Designing a minibinder against a DUF2867 domain-containing protein

The target is a DUF2867 domain-containing protein from Reichenbachiella.

Target sequence: MNPSLDRIDYSDTFRITNHFDSLSTIAKAIFGSGPKWVILLFKLRNQIVSFFGLKTAKAPNLTQELKVGSSIGLFKVFSLSNHQIILGEDDSHLNFRVLITNQNTSSQNISVTTQVEINNFFGKIYFTFIRPIHPLIVKALLKNIDK

Starting binder sequence: QPEAKIARMEAKVEEIEAIYLATQADDGDIDEDEKEVIKILLQQAQIFQPIVLIKAKKQQRGGGQNEEATEKTLERALEILELMLEIIEEIRSQ

Backbone model:
């Protein structure tokens, strides 16, 4: 597994202040739970991907311990360190990474960066439809952990 | 029946639009990011519906051997539209 993308076709970053939770707790809060409507959006994404004949990621293993090669929710752990966790998924149409980083600053110390590598034309079309919802999802997931 | 499912699909998009309009008139408890998600879901339903209709029409021109494929396409599309509505109702009910 390569934690770095060869090319970054899209990137955004959201920052929160949280000095109380570990990075592993933050990663689990972002990808292991959330408002029910966000969980349903991931289900919708999978159904749309399947409808257009795109392959979904392999079935998630939601109870595994946090280690490289395991999963949180639908996404694999690509890298773990004291200051950064990288989650993501690769498929034939699109690769993405979510980097959760402790910047060690007094405010806005946690950065959540999404990076996307588009592999073909279907990936480009698919990402065009996902792009407007993506920041709203991240905002919703971060709402309860921004202190 | 393909025609019945096409009509159900159109009715479902109209239902999503009606709920979106009701949400816009509601100045109460749904935050602006959540209203934006509902708007985006309506836009995606409105784009998705004609794509499904084009695919189903092409399948129907293949004759009787493609009727099962047409029915499956329409049923899967209905499931997707029903899930969009479920998400919107979940946003509105929390």
């Amino acid at each position: 597994m390569n934690p770095s993308l060869d090319r970054i076709d899209y990137s955004d970053t959201f920052r929160i202040t949280n000095h109380f939770d570990s990075l592993s707790t933050i990663a689990k809060a972002i990808f292991g739970s959330g408002p029910k409507w966000v969980i349903l959006l991931f289900k919708l994404r999978n159904q749309i991907v399947s409808f257009f004949g795109l392959k979904t990621a392999k079935a998630p293993n939601l109870t595994q311990e946090l280690k490289v090669g395991s999963s949180i929710g639908l996404f694999k752990v690509f890298s773990l360190s004291n200051h950064q966790i990288i989650l993501g998924e690769d498929d034939s149409h699109l690769n993405f990474r979510v980097l959760i980083t402790n910047q060690n600053t007094s405010s806005q110390n946690i950065s959540v960066t999404t990076q996307v590598e588009i592999n073909n034309f279907f990936g480009k079309i698919y990402f065009t439809f996902i792009r407007p919802i993506h920041p709203l999802i991240v905002k919703a997931l971060l709402k309860n952990i921004d202190k | 029946q393909p025609e019945a499912k096409i009509a159900r699909m159109e009715a479902k998009v109209e239902e999503i639009e009606a709920i979106y309009l009701a949400t816009q008139a509601d100045d109460g408890d749904i935050d602006e990011d959540e209203k934006e998600v509902i708007k985006i879901l309506l836009q995606q339903a409105q784009i998705f519906q004609p794509i499904v209709l084009i695919k189903a029409k092409k399948q129907q021109r293949g004759g009787g051997q493609n009727e099962e494929a047409t029915e499956k396409t329409l049923e899967r599309a209905l499931e997707i539209l029903e899930l969009m509505l479920e998400i919107i109702e979940e946003i509105r009910s929390q």

All structures here are computed, and every effect on binding is a prediction that no experiment has tested.

1. The starting binder is our first template. Its Ile40, in helix 2, rests against target Pro132 and Ile133. After the I40V edit, does predicted binding go down? No, it stays about level. Valine reaches both partners, although binder Asp33 loses touch with target Leu136. This patch seems to tolerate one carbon less, and the template stays as it is.

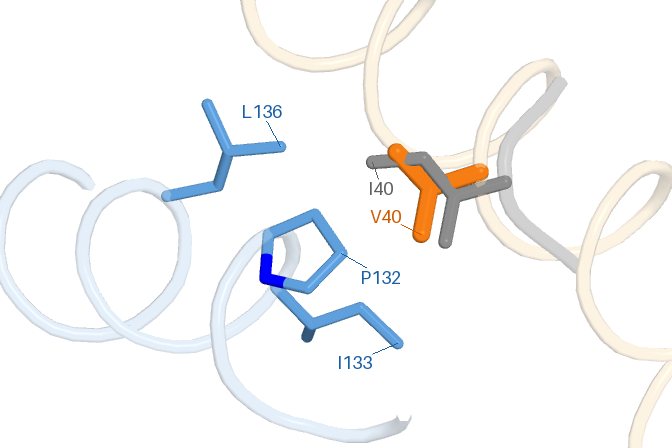
I40V beside target Pro132, Ile133 and Leu136, with the old side chain gray, the new one orange and target residues blue. These views use one predicted model apiece and draw its polar contacts as dashes; the description keeps to bonds found in a majority of the models.

2. Binder Glu36 in helix 2 leans on target Leu136, while Glu90 in helix 3 meets target Lys36, Trp37 and Leu40. Would E36F with E90W be a gain or a loss for predicted binding? A large loss. The design cannot be placed on the target with confidence, so there are no new contacts to read. Two bulky rings may crowd the interface, but we cannot say which edit is responsible.

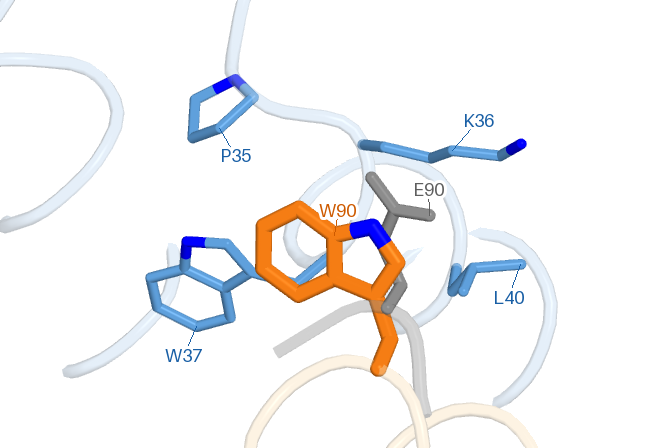
E90W with target Pro35, Lys36, Trp37 and Leu40.

3. In helix 2, binder Glu34 only grazes target Trp37, and Lys57 has no lasting partner on the target. Do E34N and K57E together weaken or strengthen predicted binding? They strengthen it, and this design becomes the template. Asn34 still just brushes Trp37, and Glu57 makes no regular contact. Binder Val37 picks up target Ile133, while binder Asp31 loses its salt bridge to target Lys143 and binder Glu90 leaves target Leu40. These shifts do not explain the gain, and neither edit can take the credit alone.

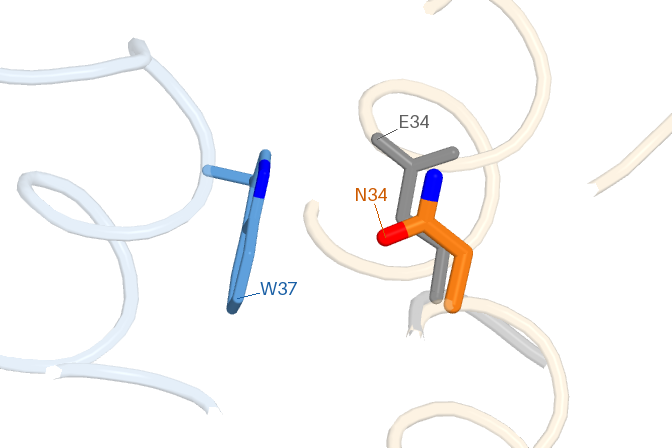
E34N near target Trp37.

4. Binder Asp33 in helix 2 touches target Leu136 and forms a salt bridge with Lys139. Binder Arg76 in helix 3 hydrogen-bonds to target Ser50 and lies against Phe51. After D33Y and R76F, does modeled binding go down? Yes, sharply. Tyr33 contacts target Trp37 and Leu136, bonding to the latter's backbone, and Phe76 meets target Gln47 and Phe51. But the salt bridge and the Ser50 bonding are gone, as is the hydrogen bond from binder Gln44 to target Phe129. The added packing apparently cannot repay those polar losses.

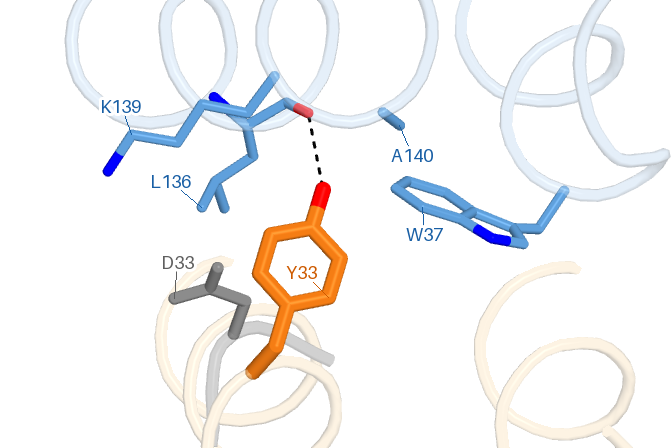
D33Y with target Trp37, Leu136, Lys139 and Ala140.

5. Binder Gln44, in helix 2, hydrogen-bonds to the backbone of target Phe129. Would Q44Y be a gain or a loss for predicted binding? A gain, and the edit joins the template. Tyr44 keeps a hydrogen bond to that backbone and also packs against Phe129, though binder Val37 lets go of target Ile133. Tyrosine probably suits the site because it does two jobs, offering a hydroxyl to the backbone and a ring to a hydrophobic neighbor.

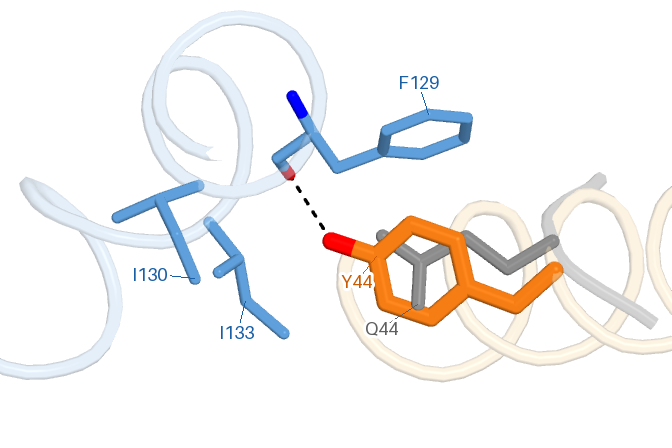
Q44Y with target Phe129, Ile130 and Ile133.

6. Near the end of helix 3, binder Ile91 sits against target Trp37. Does I91E weaken or strengthen predicted binding? Neither; it holds about steady, and we keep the template. Glu91 still touches Trp37, and binder Glu90 regains target Leu40. Glutamate's methylene groups may supply enough packing here while its charge stays in water.

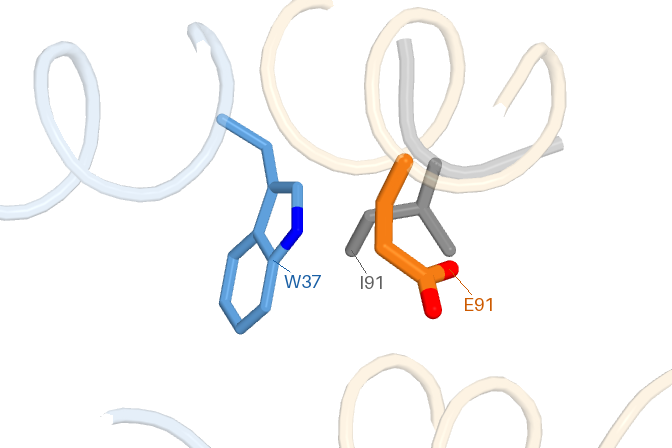
I91E beside target Trp37.

7. Binder Tyr44 both packs against target Phe129 and bonds to its backbone, and Ile51, further along helix 2, touches target Phe52. After Y44F and I51V, does computed binding go down? Yes, a long way. Phe44 contacts target Ile48 and Phe129 but has no hydroxyl for the hydrogen bond, while Val51 still reaches Phe52. The missing bond is a plausible cause, although the smaller valine may contribute.

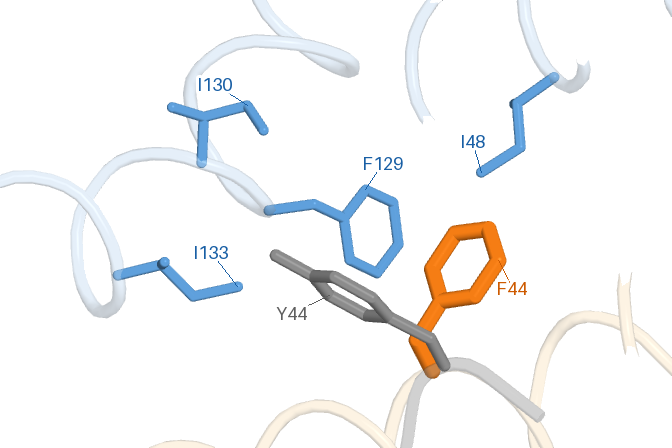
Y44F with target Ile48, Phe129, Ile130 and Ile133.

8. Take binder Tyr44 again, with its double hold on target Phe129, along with Ala77 in helix 3, which hardly reaches target Phe51. Would Y44I with A77I be a gain or a loss in the prediction? A heavy loss. Ile44 touches Phe129 without the hydrogen bond. Ile77 now meets Phe51, but binder Phe48 and Ile51 lose target Phe52, and binder Val52 loses Phe51. The larger residue at 77 may push helix 2 off this aromatic pair, so the lost bond is only one suspect.

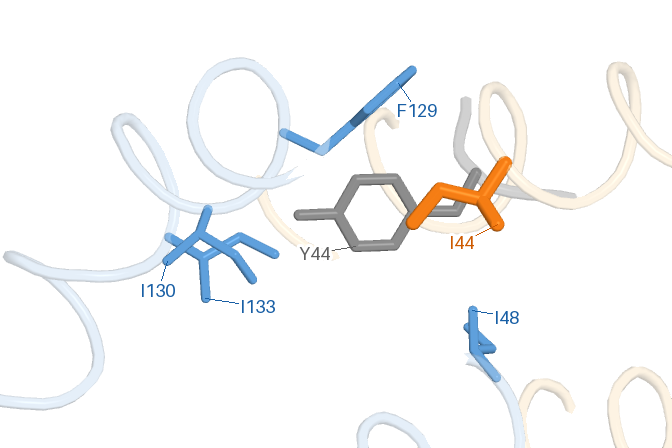
Y44I with target Ile48, Phe129, Ile130 and Ile133.

9. Binder Glu10 in helix 1 makes no consistent target contact, whereas Arg76 bonds to the backbone of target Ser50 and packs against Phe51. Do E10N and R76E weaken or strengthen predicted binding? Neither; it barely moves, and the template stands. Asn10 also stays out of the interface. Glu76 drops the hydrogen bond but keeps Phe51, which suggests that neither the bond nor the positive charge is essential.

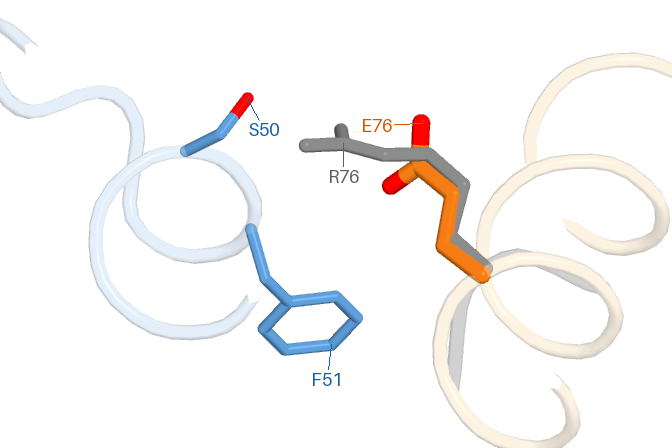
R76E with target Ser50 and Phe51.

10. In helix 3, binder Glu86 touches target Leu40, and Ile87 nestles among target Leu40, Leu41 and Leu44. After E86Q and I87K, does predicted binding go down? Yes, steeply. No reliable bound arrangement emerges. Putting a charged lysine among three leucines is the likelier problem, since it would give up water without finding a partner, but the two edits are not separated.

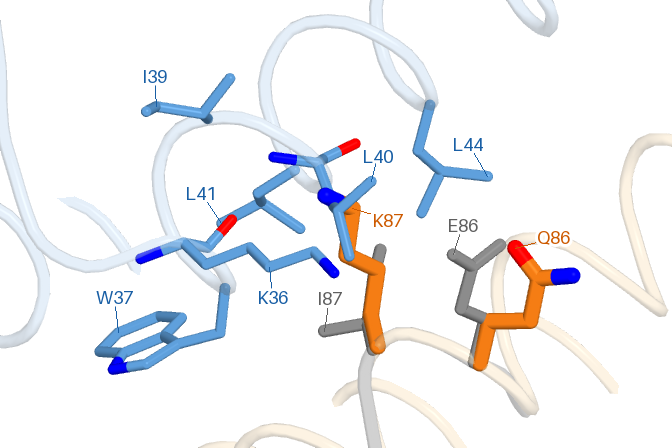
I87K and E86Q, laid onto the earlier design's pose, with target Lys36, Trp37, Ile39, Leu40, Leu41 and Leu44.

11. Return to binder Arg76, which holds the backbone of target Ser50 and lies on Phe51. Would R76Q alone be a gain or a loss for modeled binding? Neither one, so the template is unchanged. Like glutamate, glutamine keeps the Phe51 contact and gives up the hydrogen bond. This single edit supports the idea that the bond is dispensable.

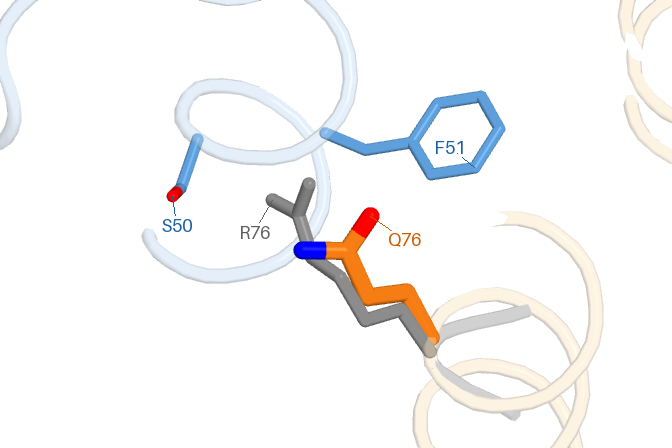
R76Q with target Ser50 and Phe51.

12. Binder Asp31, in the loop before helix 2, forms a salt bridge with target Lys143 in the current template. Does D31F weaken or strengthen predicted binding? Neither; it is roughly steady, and the edit is left behind. Phe31 finds no stable partner. The bridge already comes and goes between models, and probably adds little because water competes for both charges.

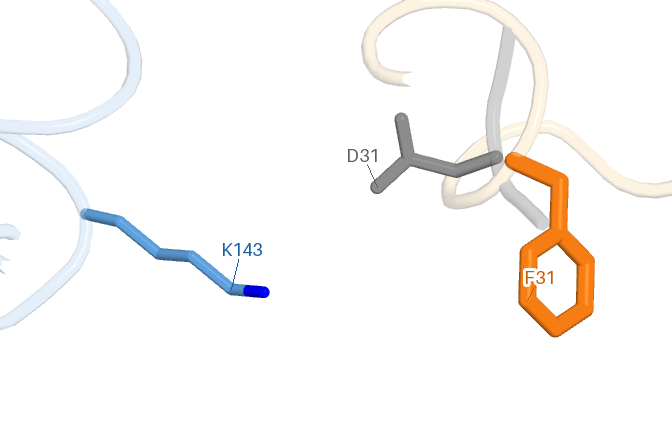
D31F near target Lys143.

13. Binder Lys55 in helix 2 touches target Phe51, and Ile80 in helix 3 fits against target Gln47, Ile48 and Phe51. After K55F and I80Y, does predicted binding go down? Yes, it does. Phe55 has no settled contact, and Tyr80 trades Phe51 for target Leu44. Binder Phe48 also loses target Phe51 and Phe52, and binder Ile51 loses Phe52. Together, the new rings seem to disrupt the fit around the target's two phenylalanines.

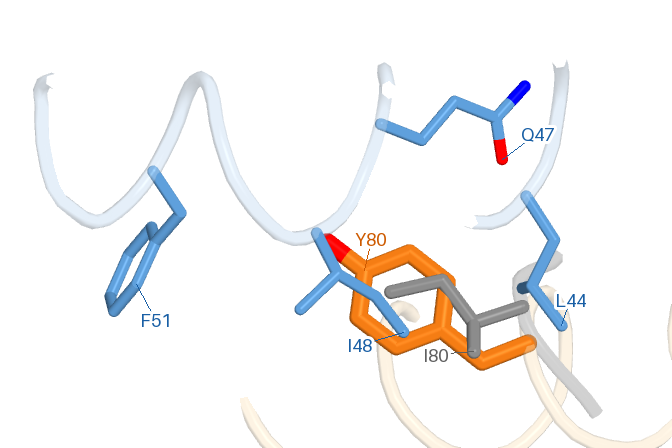
I80Y with target Leu44, Gln47, Ile48 and Phe51.

14. Binder Leu83, in helix 3, lies across target Leu40, Lys43 and Leu44. Would L83F be a gain or a loss for computed binding? Neither one, and we retain leucine. Phe83 keeps all three partners. Binder Ala77, Glu90 and Gln94 gain contact with target Phe51, Leu40 and Trp37, respectively, while binder Glu86 loses Leu40. There appears to be room for a ring here, but no reward for it.

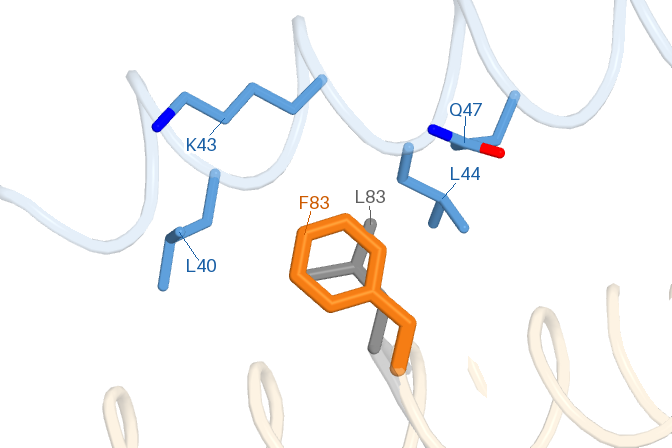
L83F with target Leu40, Lys43, Leu44 and Gln47.

15. Binder Glu90 rests against target Lys36 and Trp37. Does E90Q weaken or strengthen predicted binding? Neither; it stays about the same, and so does the template. Gln90 keeps both contacts. Although a lysine is nearby, the position seems not to need a negative charge when the side chain's size is preserved.

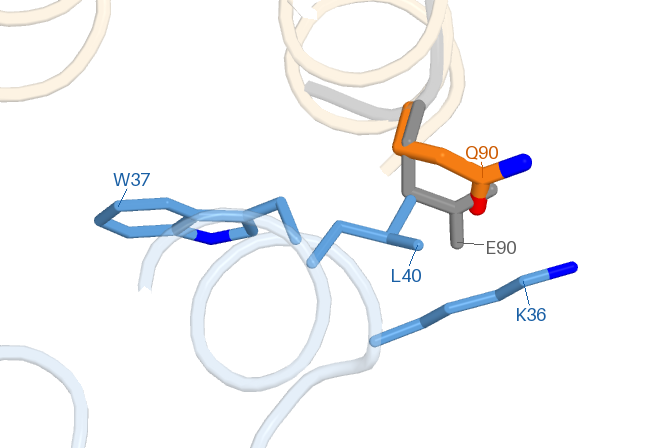
E90Q with target Lys36, Trp37 and Leu40.

16. Consider again binder Glu86, on target Leu40, and Ile87, on target Leu40, Leu41 and Leu44. After E86I and I87L, does modeled binding go down? No, it stays about level, and neither edit is kept. Ile86 only skims Leu40, while Leu87 exchanges Leu44 for target Trp37. Binder Glu90 gains Leu40 as binder Leu83 loses it, and binder Gln94 reaches Trp37. The patch seems to accept rearranged packing when position 87 remains hydrophobic.

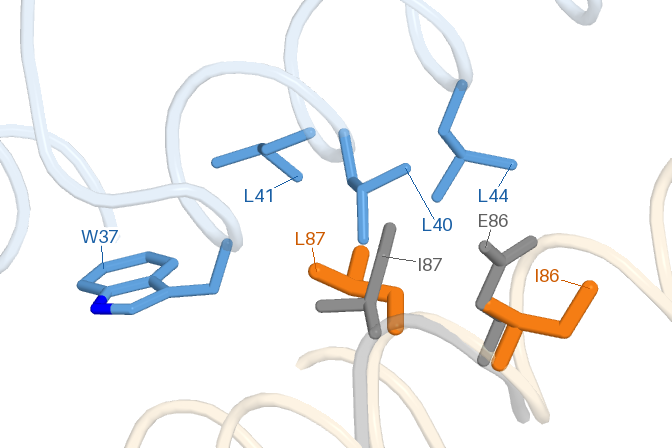
I87L and E86I with target Trp37, Leu40, Leu41 and Leu44.

17. Binder Tyr44 has its hydrogen bond and ring contact with target Phe129, and binder Glu90 touches target Lys36 and Trp37. Would Y44F with E90R be a gain or a loss for predicted binding? A large loss. Phe44 again packs against target Ile48 and Phe129 without the bond. Arg90 trades Trp37 for target Leu40 and brings positive charge close to Lys36, though binder Gln94 gains a hydrogen bond to Trp37. The absent hydroxyl and the charge repulsion could both matter.

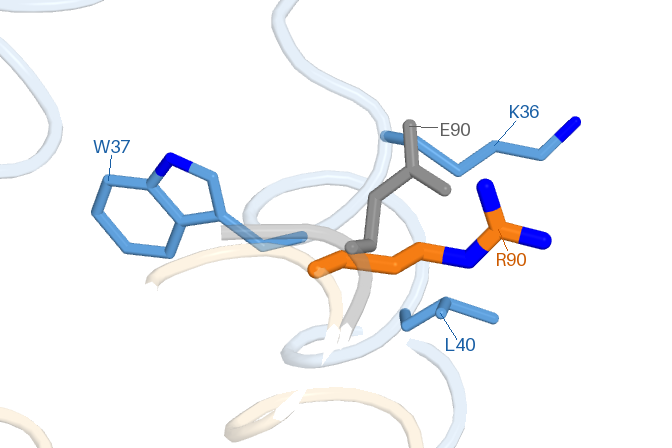
E90R with target Lys36, Trp37 and Leu40.

The best design overall is number 5, which carries E34N, K57E and Q44Y. It has a confidently modeled interface and is predicted to bind far better than the starting binder.

Final binder sequence: QPEAKIARMEAKVEEIEAIYLATQADDGDIDEDNKEVIKILLQYAQIFQPIVLIKAEKQQRGGGQNEEATEKTLERALEILELMLEIIEEIRSQ

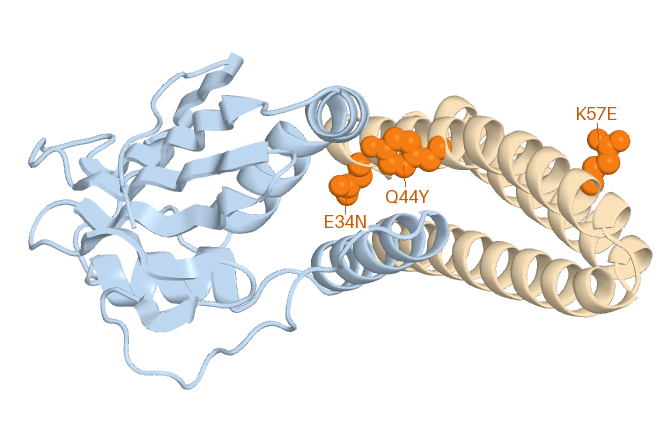
The final complex, with the target pale blue, the binder pale orange and side chains that differ from the start as orange spheres.

So what does this target want? The predictions favor a largely hydrophobic face built from binder helices 2 and 3, with tyrosine at position 44 to pack against target Phe129 and bond to its backbone. Every design that removes this tyrosine fares far worse, though each also carries a second edit.

They favor keeping binder Phe48, Ile51, Val52 and Ile80 around target Phe51 and Phe52, with a small residue at 77. Isoleucine or valine suits binder position 40, against target Pro132 and Ile133. Along the target's Leu40, Leu41 and Leu44, leucine or phenylalanine suits binder position 83, and isoleucine or leucine suits 87. Binder Asp33, paired with target Lys139, looks worth retaining, while positions 31, 76 and 91 tolerate changes of charge, and 90 accepts glutamate or glutamine.

On the evidence of paired edits, the predictions argue against positive charge at binder positions 87 and 90, and against adding aromatic bulk at 33 and 76, at 36 and 90, or at 55 and 80.